Side-chain preferences of a nanobody designed against a SnoaL-like protein

The target was a bacterial protein containing a SnoaL-like domain. Its site was a largely helical surface with adjoining loops and strands, rich in charged side chains.

Target sequence: MLTRVAAGALQDPAMSASQPNQDESAIRGLVEVLVRAIRTKDADLAMSVFAPEVESFDLGPGLRHGGGKPFHDRWCKLFEAYRGEIDYDVHDWVVWVGSDIAFSHSLNRTGGTSPAGEMMQRWVRWTACYRRVDGRWRIVHEHVSVPADLKSGRAMLDQQPPQGTRAA

Starting nanobody: QVQLQESGGGLVQAGGSLRLSCAASGSTFSILVLGWYRQAPGKQRELVAVIGSKGSLYADSVKGRFTISRDNAKNTVYLQMDSLRPEDTAVYYCNAEPLRERIAEYWGQGTQVTVSS

Modelled complex:
């Protein structure tokens, strides 16, 4: 687990109750809630880690997606794509924490069984941006991507990380 | 507009139990995600437990000792706190997120829990 404070080189006396370890733990807790929500297919719980003003760049049609009911519906559609529980892991998670802004990046794996019974797995790159407002961290922006082959214009949906990535 | 009221706090000896309740009232909003947070003096407010429609999650420090539950007919969330320790001493806050609305989360005013040795 690696944590770096964005302003760490400066003598920055953050609020006395705001420590990098405490903020990193809070942000990791948000990710744990999201992972639990996906594994249990709980769209309401998944929504809770995002700010209402979230902007999501995700796979599939649409350049961007806001919060609210459409975002909730997108979670429901993801969950309907799997029969049974979803395997979901966040690997190589790195977070950079400032006093009220943070960002993380990771490789995330979604695995499970299609409605037709086929085993499915996908690795994506995930970047999340967080704000702390009134003592609470939330995701305000995220970016989910896979590599693209520029010659063919195709998304590379089957890329896998090298052996030895670590779950966060 | 949602109003949250915690109850059930108090003074208890280490090893004891308390049950916190939080009732939601005054709202036309649907309450979908409920949680308990706590803040000890000099520390940041931290998540204790959260419950959605299907899943729940606990902070590592309380797993196995605390249980969150909800009664949707009463719009009430509970926190059963067993095997209490002095480090559980904090003000406990109820949180509700009516997630079909763009903005709001609601907080209660807090209830003090004090665990003595």
């Amino acid at each position: 687990m690696l944590t770096r404070v964005a302003a760490g080189a400066l003598q920055d006396p953050a609020m006395s109750a705001s420590q990098p370890n405490q903020d990193e733990s809070a942000i990791r807790g948000l990710v744990e809630v999201l992972v639990r929500a996906i594994r249990t297919k709980d769209a309401d719980l998944a929504m809770s880690v995002f700010a209402p003003e979230v902007e999501s760049f995700d796979l599939g049609p649409g350049l961007r997606h806001g919060g609210g009911k459409p975002f909730h519906d997108r979670w429901c559609k993801l969950f309907e794509a799997y029969r049974g529980e979803i395997d979901y892991d966040v690997h190589d998670w790195v977070v950079w924490v400032g006093s009220d802004i943070a960002f993380s990046h990771s490789l995330n794996r979604t695995g499970g069984t299609s409605p037709a019974g086929e085993m499915m797995q996908r690795w994506v790159r995930w970047t999340a941006c967080y704000r702390r407002v009134d003592g609470r961290w939330r995701i305000v922006h995220e970016h989910v991507s896979v590599p693209a082959d520029l010659k063919s214009g195709r998304a590379m949906l089957d890329q896998q990380p090298p052996q030895g990535t670590r779950a966060a | 507009q949602v109003q949250l009221q915690e109850s059930g706090g108090g003074l208890v000896q280490a090893g004891g139990s308390l049950r916190l309740s939080c009732a939601a009232s005054g709202s036309t909003f649907s309450i979908l995600v409920l949680g308990w947070y706590r803040q000890a003096p000099g520390k940041q407010r931290e998540l204790v437990a959260v419950i959605g429609s299907k899943g729940s999650l606990y902070a590592d420090s309380v797993k196995g000792r605390f249980t969150i539950s909800r009664d949707n007919a009463k719009n009430t969330v509970y926190l059963q706190m067993d095997s209490l320790r002095p480090e559980d001493t904090a003000v406990y806050y109820c949180n509700a997120e009516p997630l079909r609305e763009r903005i709001a989360e609601y907080w209660g005013q807090g209830t003090q829990v004090t665990v003595s040795s």

Both chains are numbered sequentially, without an antibody numbering scheme. All structures and binding effects were computed rather than measured, and may be mistaken. Each candidate was made by swapping residues in the best design so far and was compared with it.

The first candidate had threonine in place of Ser53, a CDR2 residue that hydrogen-bonded to the target's Asp42 and Asp44. It was expected to be a much weaker binder. No reliable pose emerged, suggesting that even an added methyl group crowded this position.

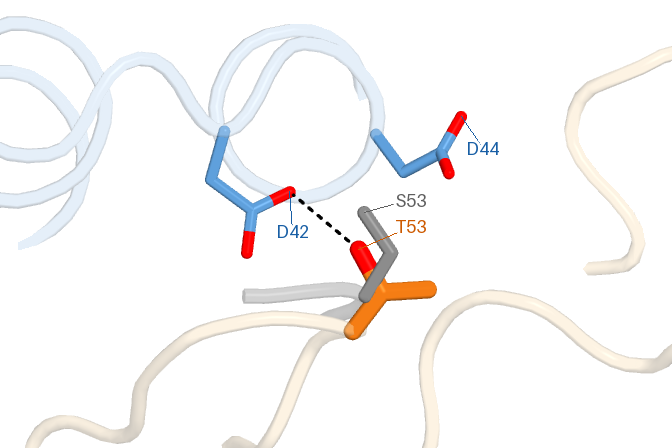
Threonine in place of Ser53 near target Asp42 and Asp44, with the old side chain gray, the new one orange and target residues blue. These views use one predicted model apiece and draw its polar contacts as dashes; a bond that most other predictions lack is treated as absent in the text.

Arginine in place of Ser53 was then paired with tyrosine in place of CDR3's Arg102, which grazed the target's Pro52 and Glu53. The pair was expected to hurt greatly, and the complex could not be modelled confidently. Arginine complements aspartates in charge but may have been too large, although tyrosine could also have contributed.

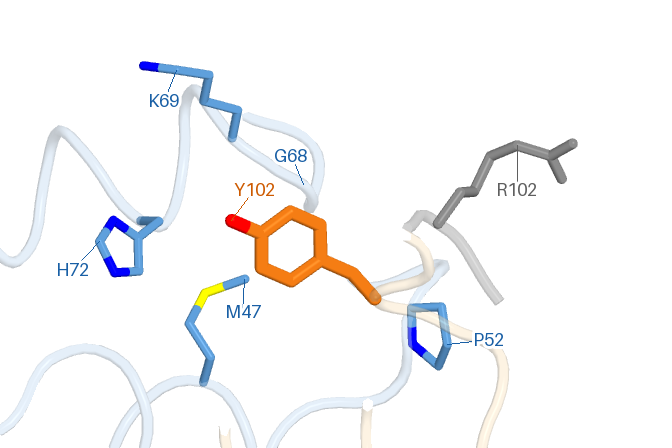
Tyrosine in place of Arg102, overlaid on the earlier pose near target Pro52, Gly68 and Lys69.

Next came alanine in place of CDR2's Ser56, whose backbone hydrogen-bonded to target Arg36, and leucine in place of CDR3's Glu97, which formed salt bridges with target Arg136 and Arg138. This was a far poorer predicted binder. Without a dependable pose, the two effects could not be separated.

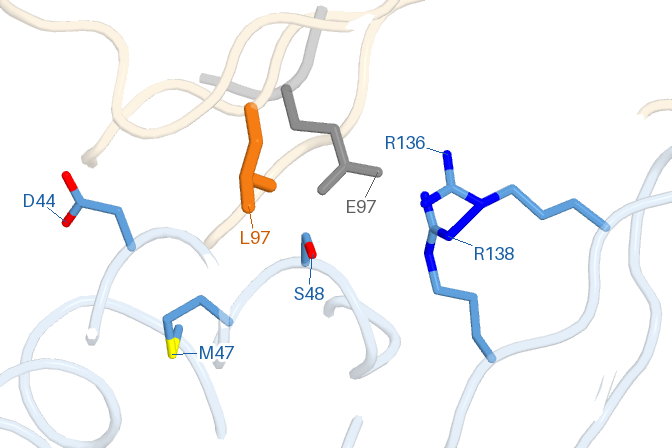
Leucine in place of Glu97, with target Ser48, Arg136 and Arg138.

Another candidate carried serine in place of Gly55 in CDR2 and valine in place of Ile103 in CDR3. The glycine's backbone bonded to target Asp42, while the isoleucine brushed target Pro52. A much stronger binder was expected, and both swaps were kept. Ser55 retained the backbone bond and added hydrogen bonds to the target's Thr40 and Asp42, and neighbouring Lys54 gained one to the backbone of target Lys41. Val103 made no lasting contact, so the new hydroxyl was the likelier cause, though it was not tested alone.

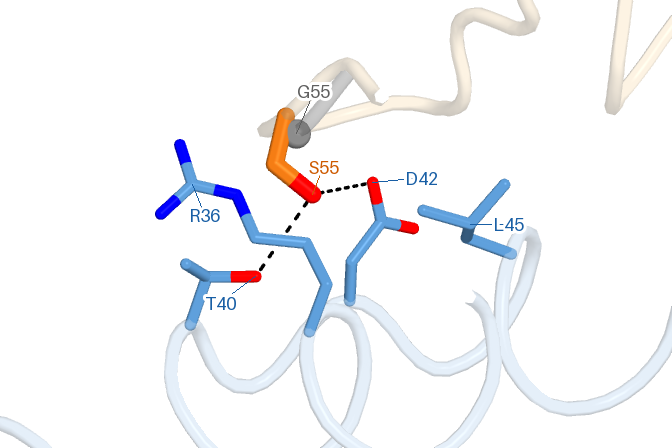
Serine in place of Gly55, with target Thr40 and Asp42.

In CDR3, isoleucine in place of Arg102 accompanied tryptophan in place of Glu105. The arginine now hydrogen-bonded to the backbone of target Pro52, and the glutamate paired with target Arg136 and Arg138. These swaps were expected to hurt severely. Ile102 lost steady contact, while Trp105 lay against the target's Val133, Asp134 and both arginines. Packing apparently could not replace the polar bonds lost at the two positions.

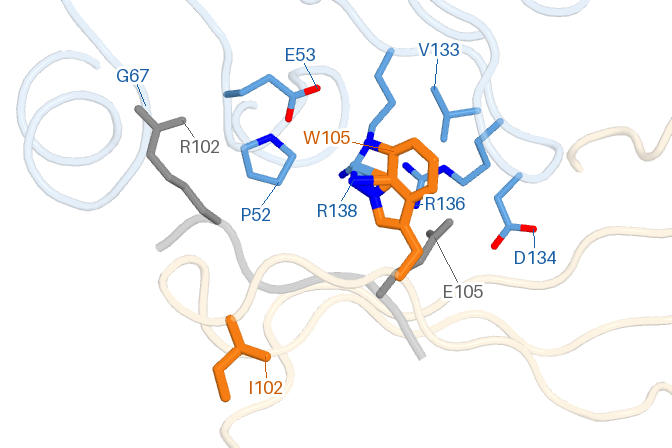
Tryptophan in place of Glu105 and isoleucine in place of Arg102, with target Pro52, Arg136 and Arg138.

Glutamate in place of Ser55, the partner of target Thr40 and Asp42, gave a far poorer predicted binder. No convincing pose was found, plausibly because a longer, negative side chain was forced beside Asp42.

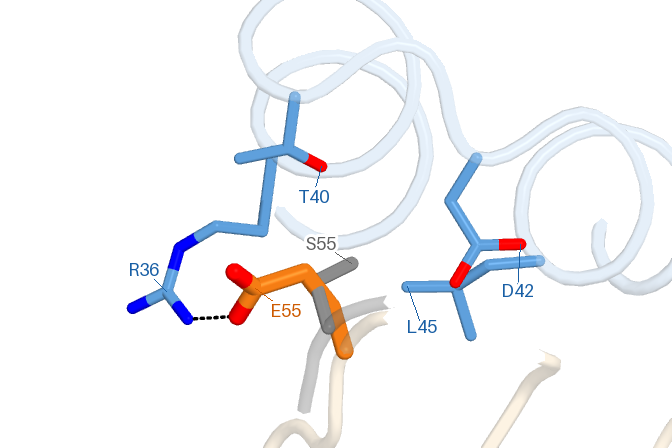
Glutamate in place of Ser55, with target Thr40 and Asp42.

The next candidate had glycine in place of Ser53, alanine in place of Ser55 and tyrosine in place of Glu101. The serines bonded to the target's Thr40, Asp42 and Asp44 between them, whereas the CDR3 glutamate had no steady partner. It was expected to be a weaker binder. Both small residues kept their backbone bonds to Asp42, and Tyr101 reached target Met47, Gly68 and Lys69, but this probably did not offset the missing hydroxyl bonds.

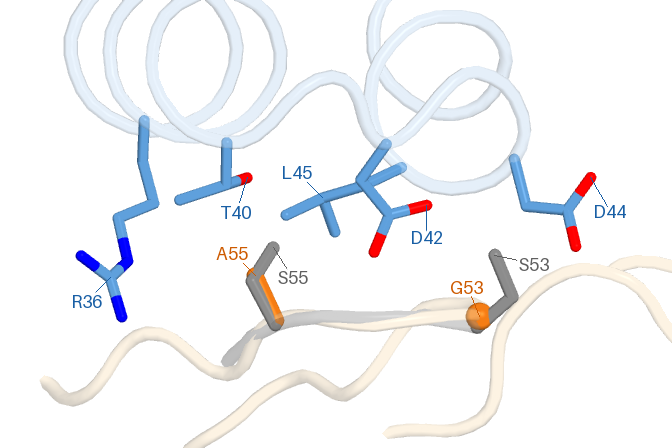
Alanine in place of Ser55 and glycine in place of Ser53, with target Thr40, Asp42 and Asp44.

Alanine in place of Leu57 shortened a CDR2 side chain resting on the target's Glu32, Val33 and Arg36. The swap was expected to help and was carried forward. Ala57 still touched Val33 and Arg36. Elsewhere, binder Arg100 gained a backbone-to-backbone bond with target Lys69, and binder Leu32 left target Asp44. Less bulk may have let the nanobody settle differently.

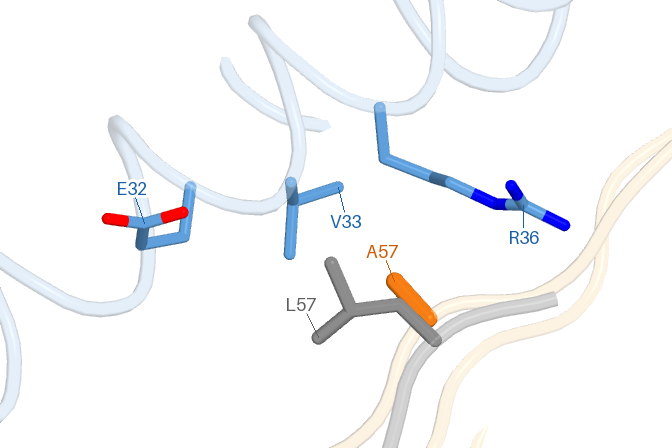
Alanine in place of Leu57, with target Glu32, Val33 and Arg36.

Lysine in place of Arg100 altered a CDR3 residue that formed a salt bridge with target Asp44 and hydrogen bonds with target Lys69 and His72. Predicted binding was essentially unchanged, and arginine stayed. Lysine kept only packing against His72, so the contacts did not explain the tie.

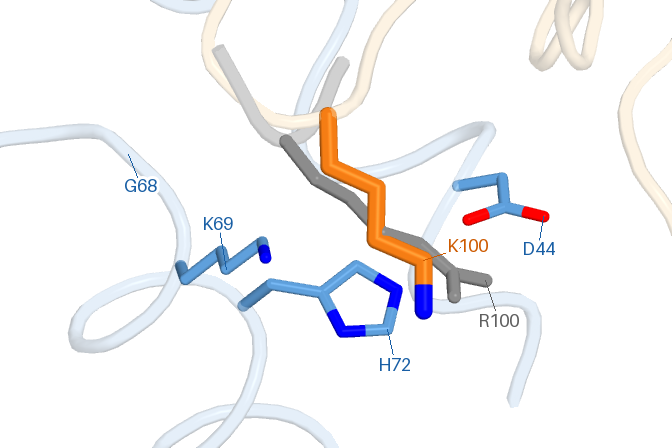
Lysine in place of Arg100, with target Asp44, Lys69 and His72.

A further candidate combined isoleucine in place of Val50, leucine in place of Glu97 and serine in place of Ala104. Val50, in CDR2, touched the target's Val33 and Leu45, Glu97 still paired with its Arg136 and Arg138, and Ala104, in CDR3, had no stable contact. This better predicted binder became the best design so far. Ile50 met the same hydrophobic partners, perhaps more snugly, Leu97 rested on target Ser48, and Ser104 remained free. Binder Trp107 now leaned on Arg136. No single swap could be credited, but Glu97's salt bridges appeared dispensable here, casting suspicion on alanine at 56 in the earlier pairing.

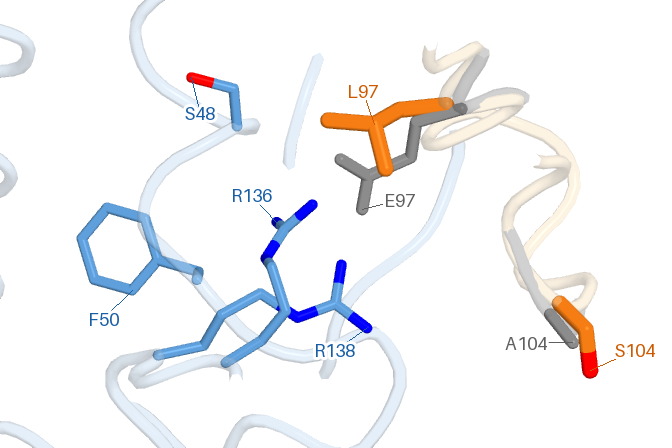
Leucine in place of Glu97 and serine in place of Ala104, with target Ser48, Arg136 and Arg138.

Arginine in place of Gly52, a CDR2 residue in faint contact with target Asp42 and Leu45, was expected to hurt badly. The pose became uncertain, probably because the glycine lay too near the target to accommodate a long side chain.

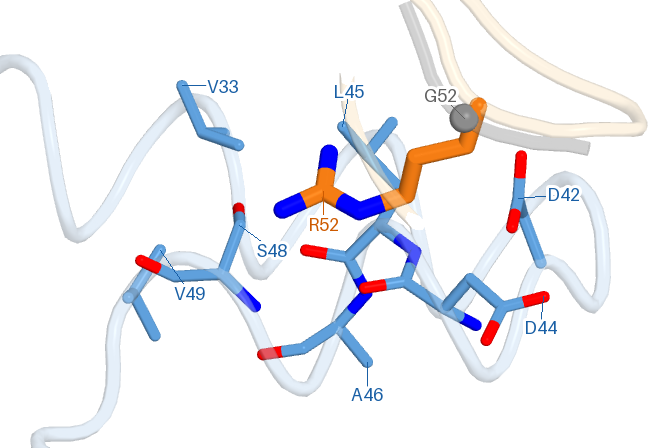
Arginine in place of Gly52, overlaid on the earlier pose near target Asp42, Asp44 and Leu45.

Leucine in place of Gly52 was tried with valine in place of Ile31, a CDR1 residue that skimmed target Asp44. The result was a much poorer predicted binder with no trustworthy pose. Crowding at 52 again seemed likely, although valine's share was unknown.

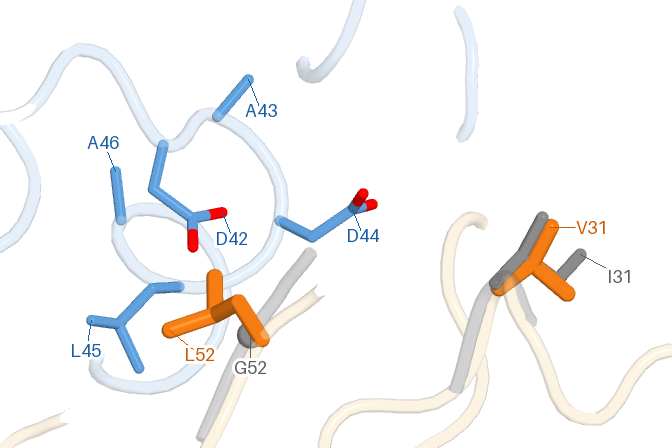
Leucine in place of Gly52 and valine in place of Ile31, overlaid on the earlier pose near target Asp42, Asp44 and Leu45.

Within CDR2, aspartate in place of Gly52, asparagine in place of Ser55 and aspartate in place of Ala57 changed residues facing the target's Leu45, Asp42, Thr40, Val33 and Arg36. A far weaker binder was expected. The nanobody could not be placed with confidence, perhaps because all three swaps added bulk and two brought negative charge toward an acidic patch.

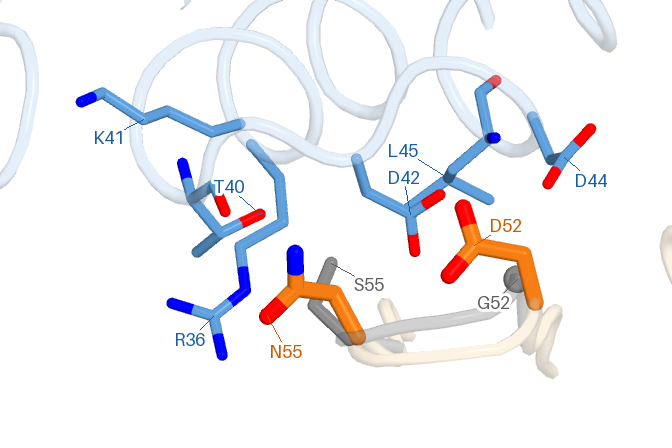
Asparagine in place of Ser55 and aspartate in place of Gly52, overlaid on the earlier pose near target Thr40, Asp42 and Asp44.

Lysine in place of Gly52 was combined with asparagine in place of Ser56 and glutamine in place of Arg100. The originals respectively grazed target Asp42 and Leu45, bonded to target Arg36, and engaged target Asp44, Lys69 and His72. The combination was expected to hurt greatly. It lacked a credible pose, like every replacement of Gly52, so little could be inferred about the other swaps.

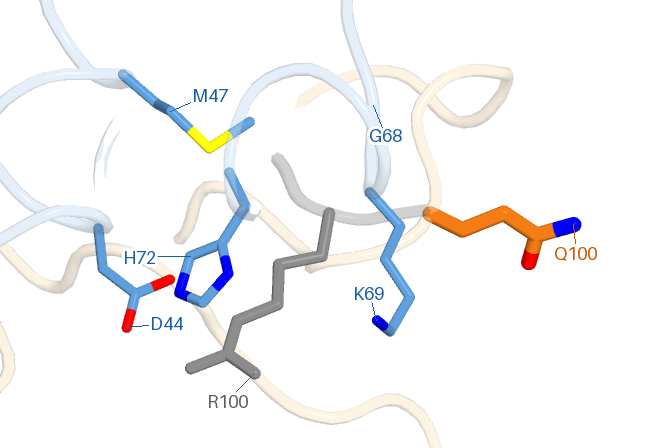
Glutamine in place of Arg100, overlaid on the earlier pose near target Asp44, Lys69 and His72.

Leucine in place of Ile31, asparagine in place of Lys54 and lysine in place of Arg100 were also tested together. Ile31 brushed target Asp44, Lys54 bonded to target Lys41 and Asp42, and Arg100 held its earlier partners. This was a poorer predicted binder. Leu31 drew away, Asn54 lost the Lys41 bond, Lys100 touched only His72, and binder Ser53 lost its bond to Asp44. Since lysine at 100 had been neutral alone, the other swaps or their combination were probably responsible.

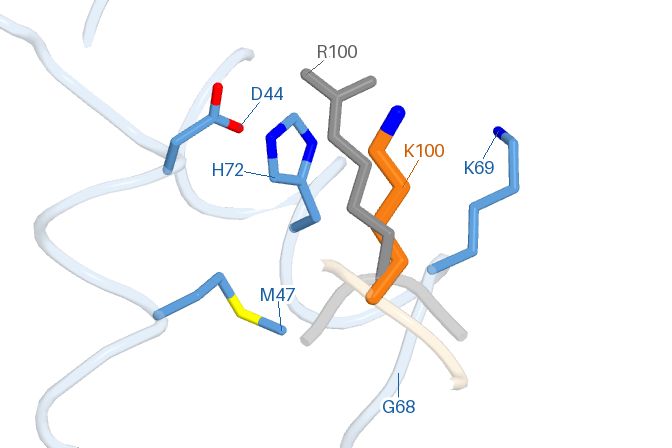
Lysine in place of Arg100, with target Asp44, Lys69 and His72.

The best design overall carried Ile50, Ser55, Ala57, Leu97, Val103 and Ser104. It had a confidently modelled interface and was expected to be a much stronger binder than the starting nanobody.

Final nanobody: QVQLQESGGGLVQAGGSLRLSCAASGSTFSILVLGWYRQAPGKQRELVAIIGSKSSAYADSVKGRFTISRDNAKNTVYLQMDSLRPEDTAVYYCNALPLRERVSEYWGQGTQVTVSS

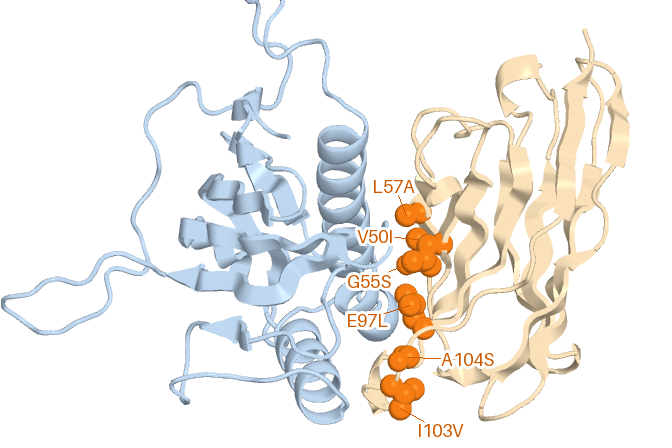
The final complex, with the target pale blue, the binder pale orange and side chains that differ from the start as orange spheres.

The predictions favored a compact CDR2 fitted around the target's Thr40, Asp42 and Asp44, with glycine at binder position 52, serines at 53 and 55, and alanine at 57. Lys54 and Ser56 were worth keeping, though neither was tested alone. Hydrophobic side chains at 50, 97 and 99 suited the target's Val33, Leu45, Met47 and Ser48. Toward the edges, the favored binder had arginine or lysine at 100 against target His72, Arg102 at the backbone of target Pro52, and Glu105 and framework Tyr37 bonded to target Arg136. The changes to avoid were added bulk at 52 or 53, an acidic side chain at 55, removal of both serine hydroxyls at 53 and 55, and trading the charges at 102 and 105 together for hydrophobic groups.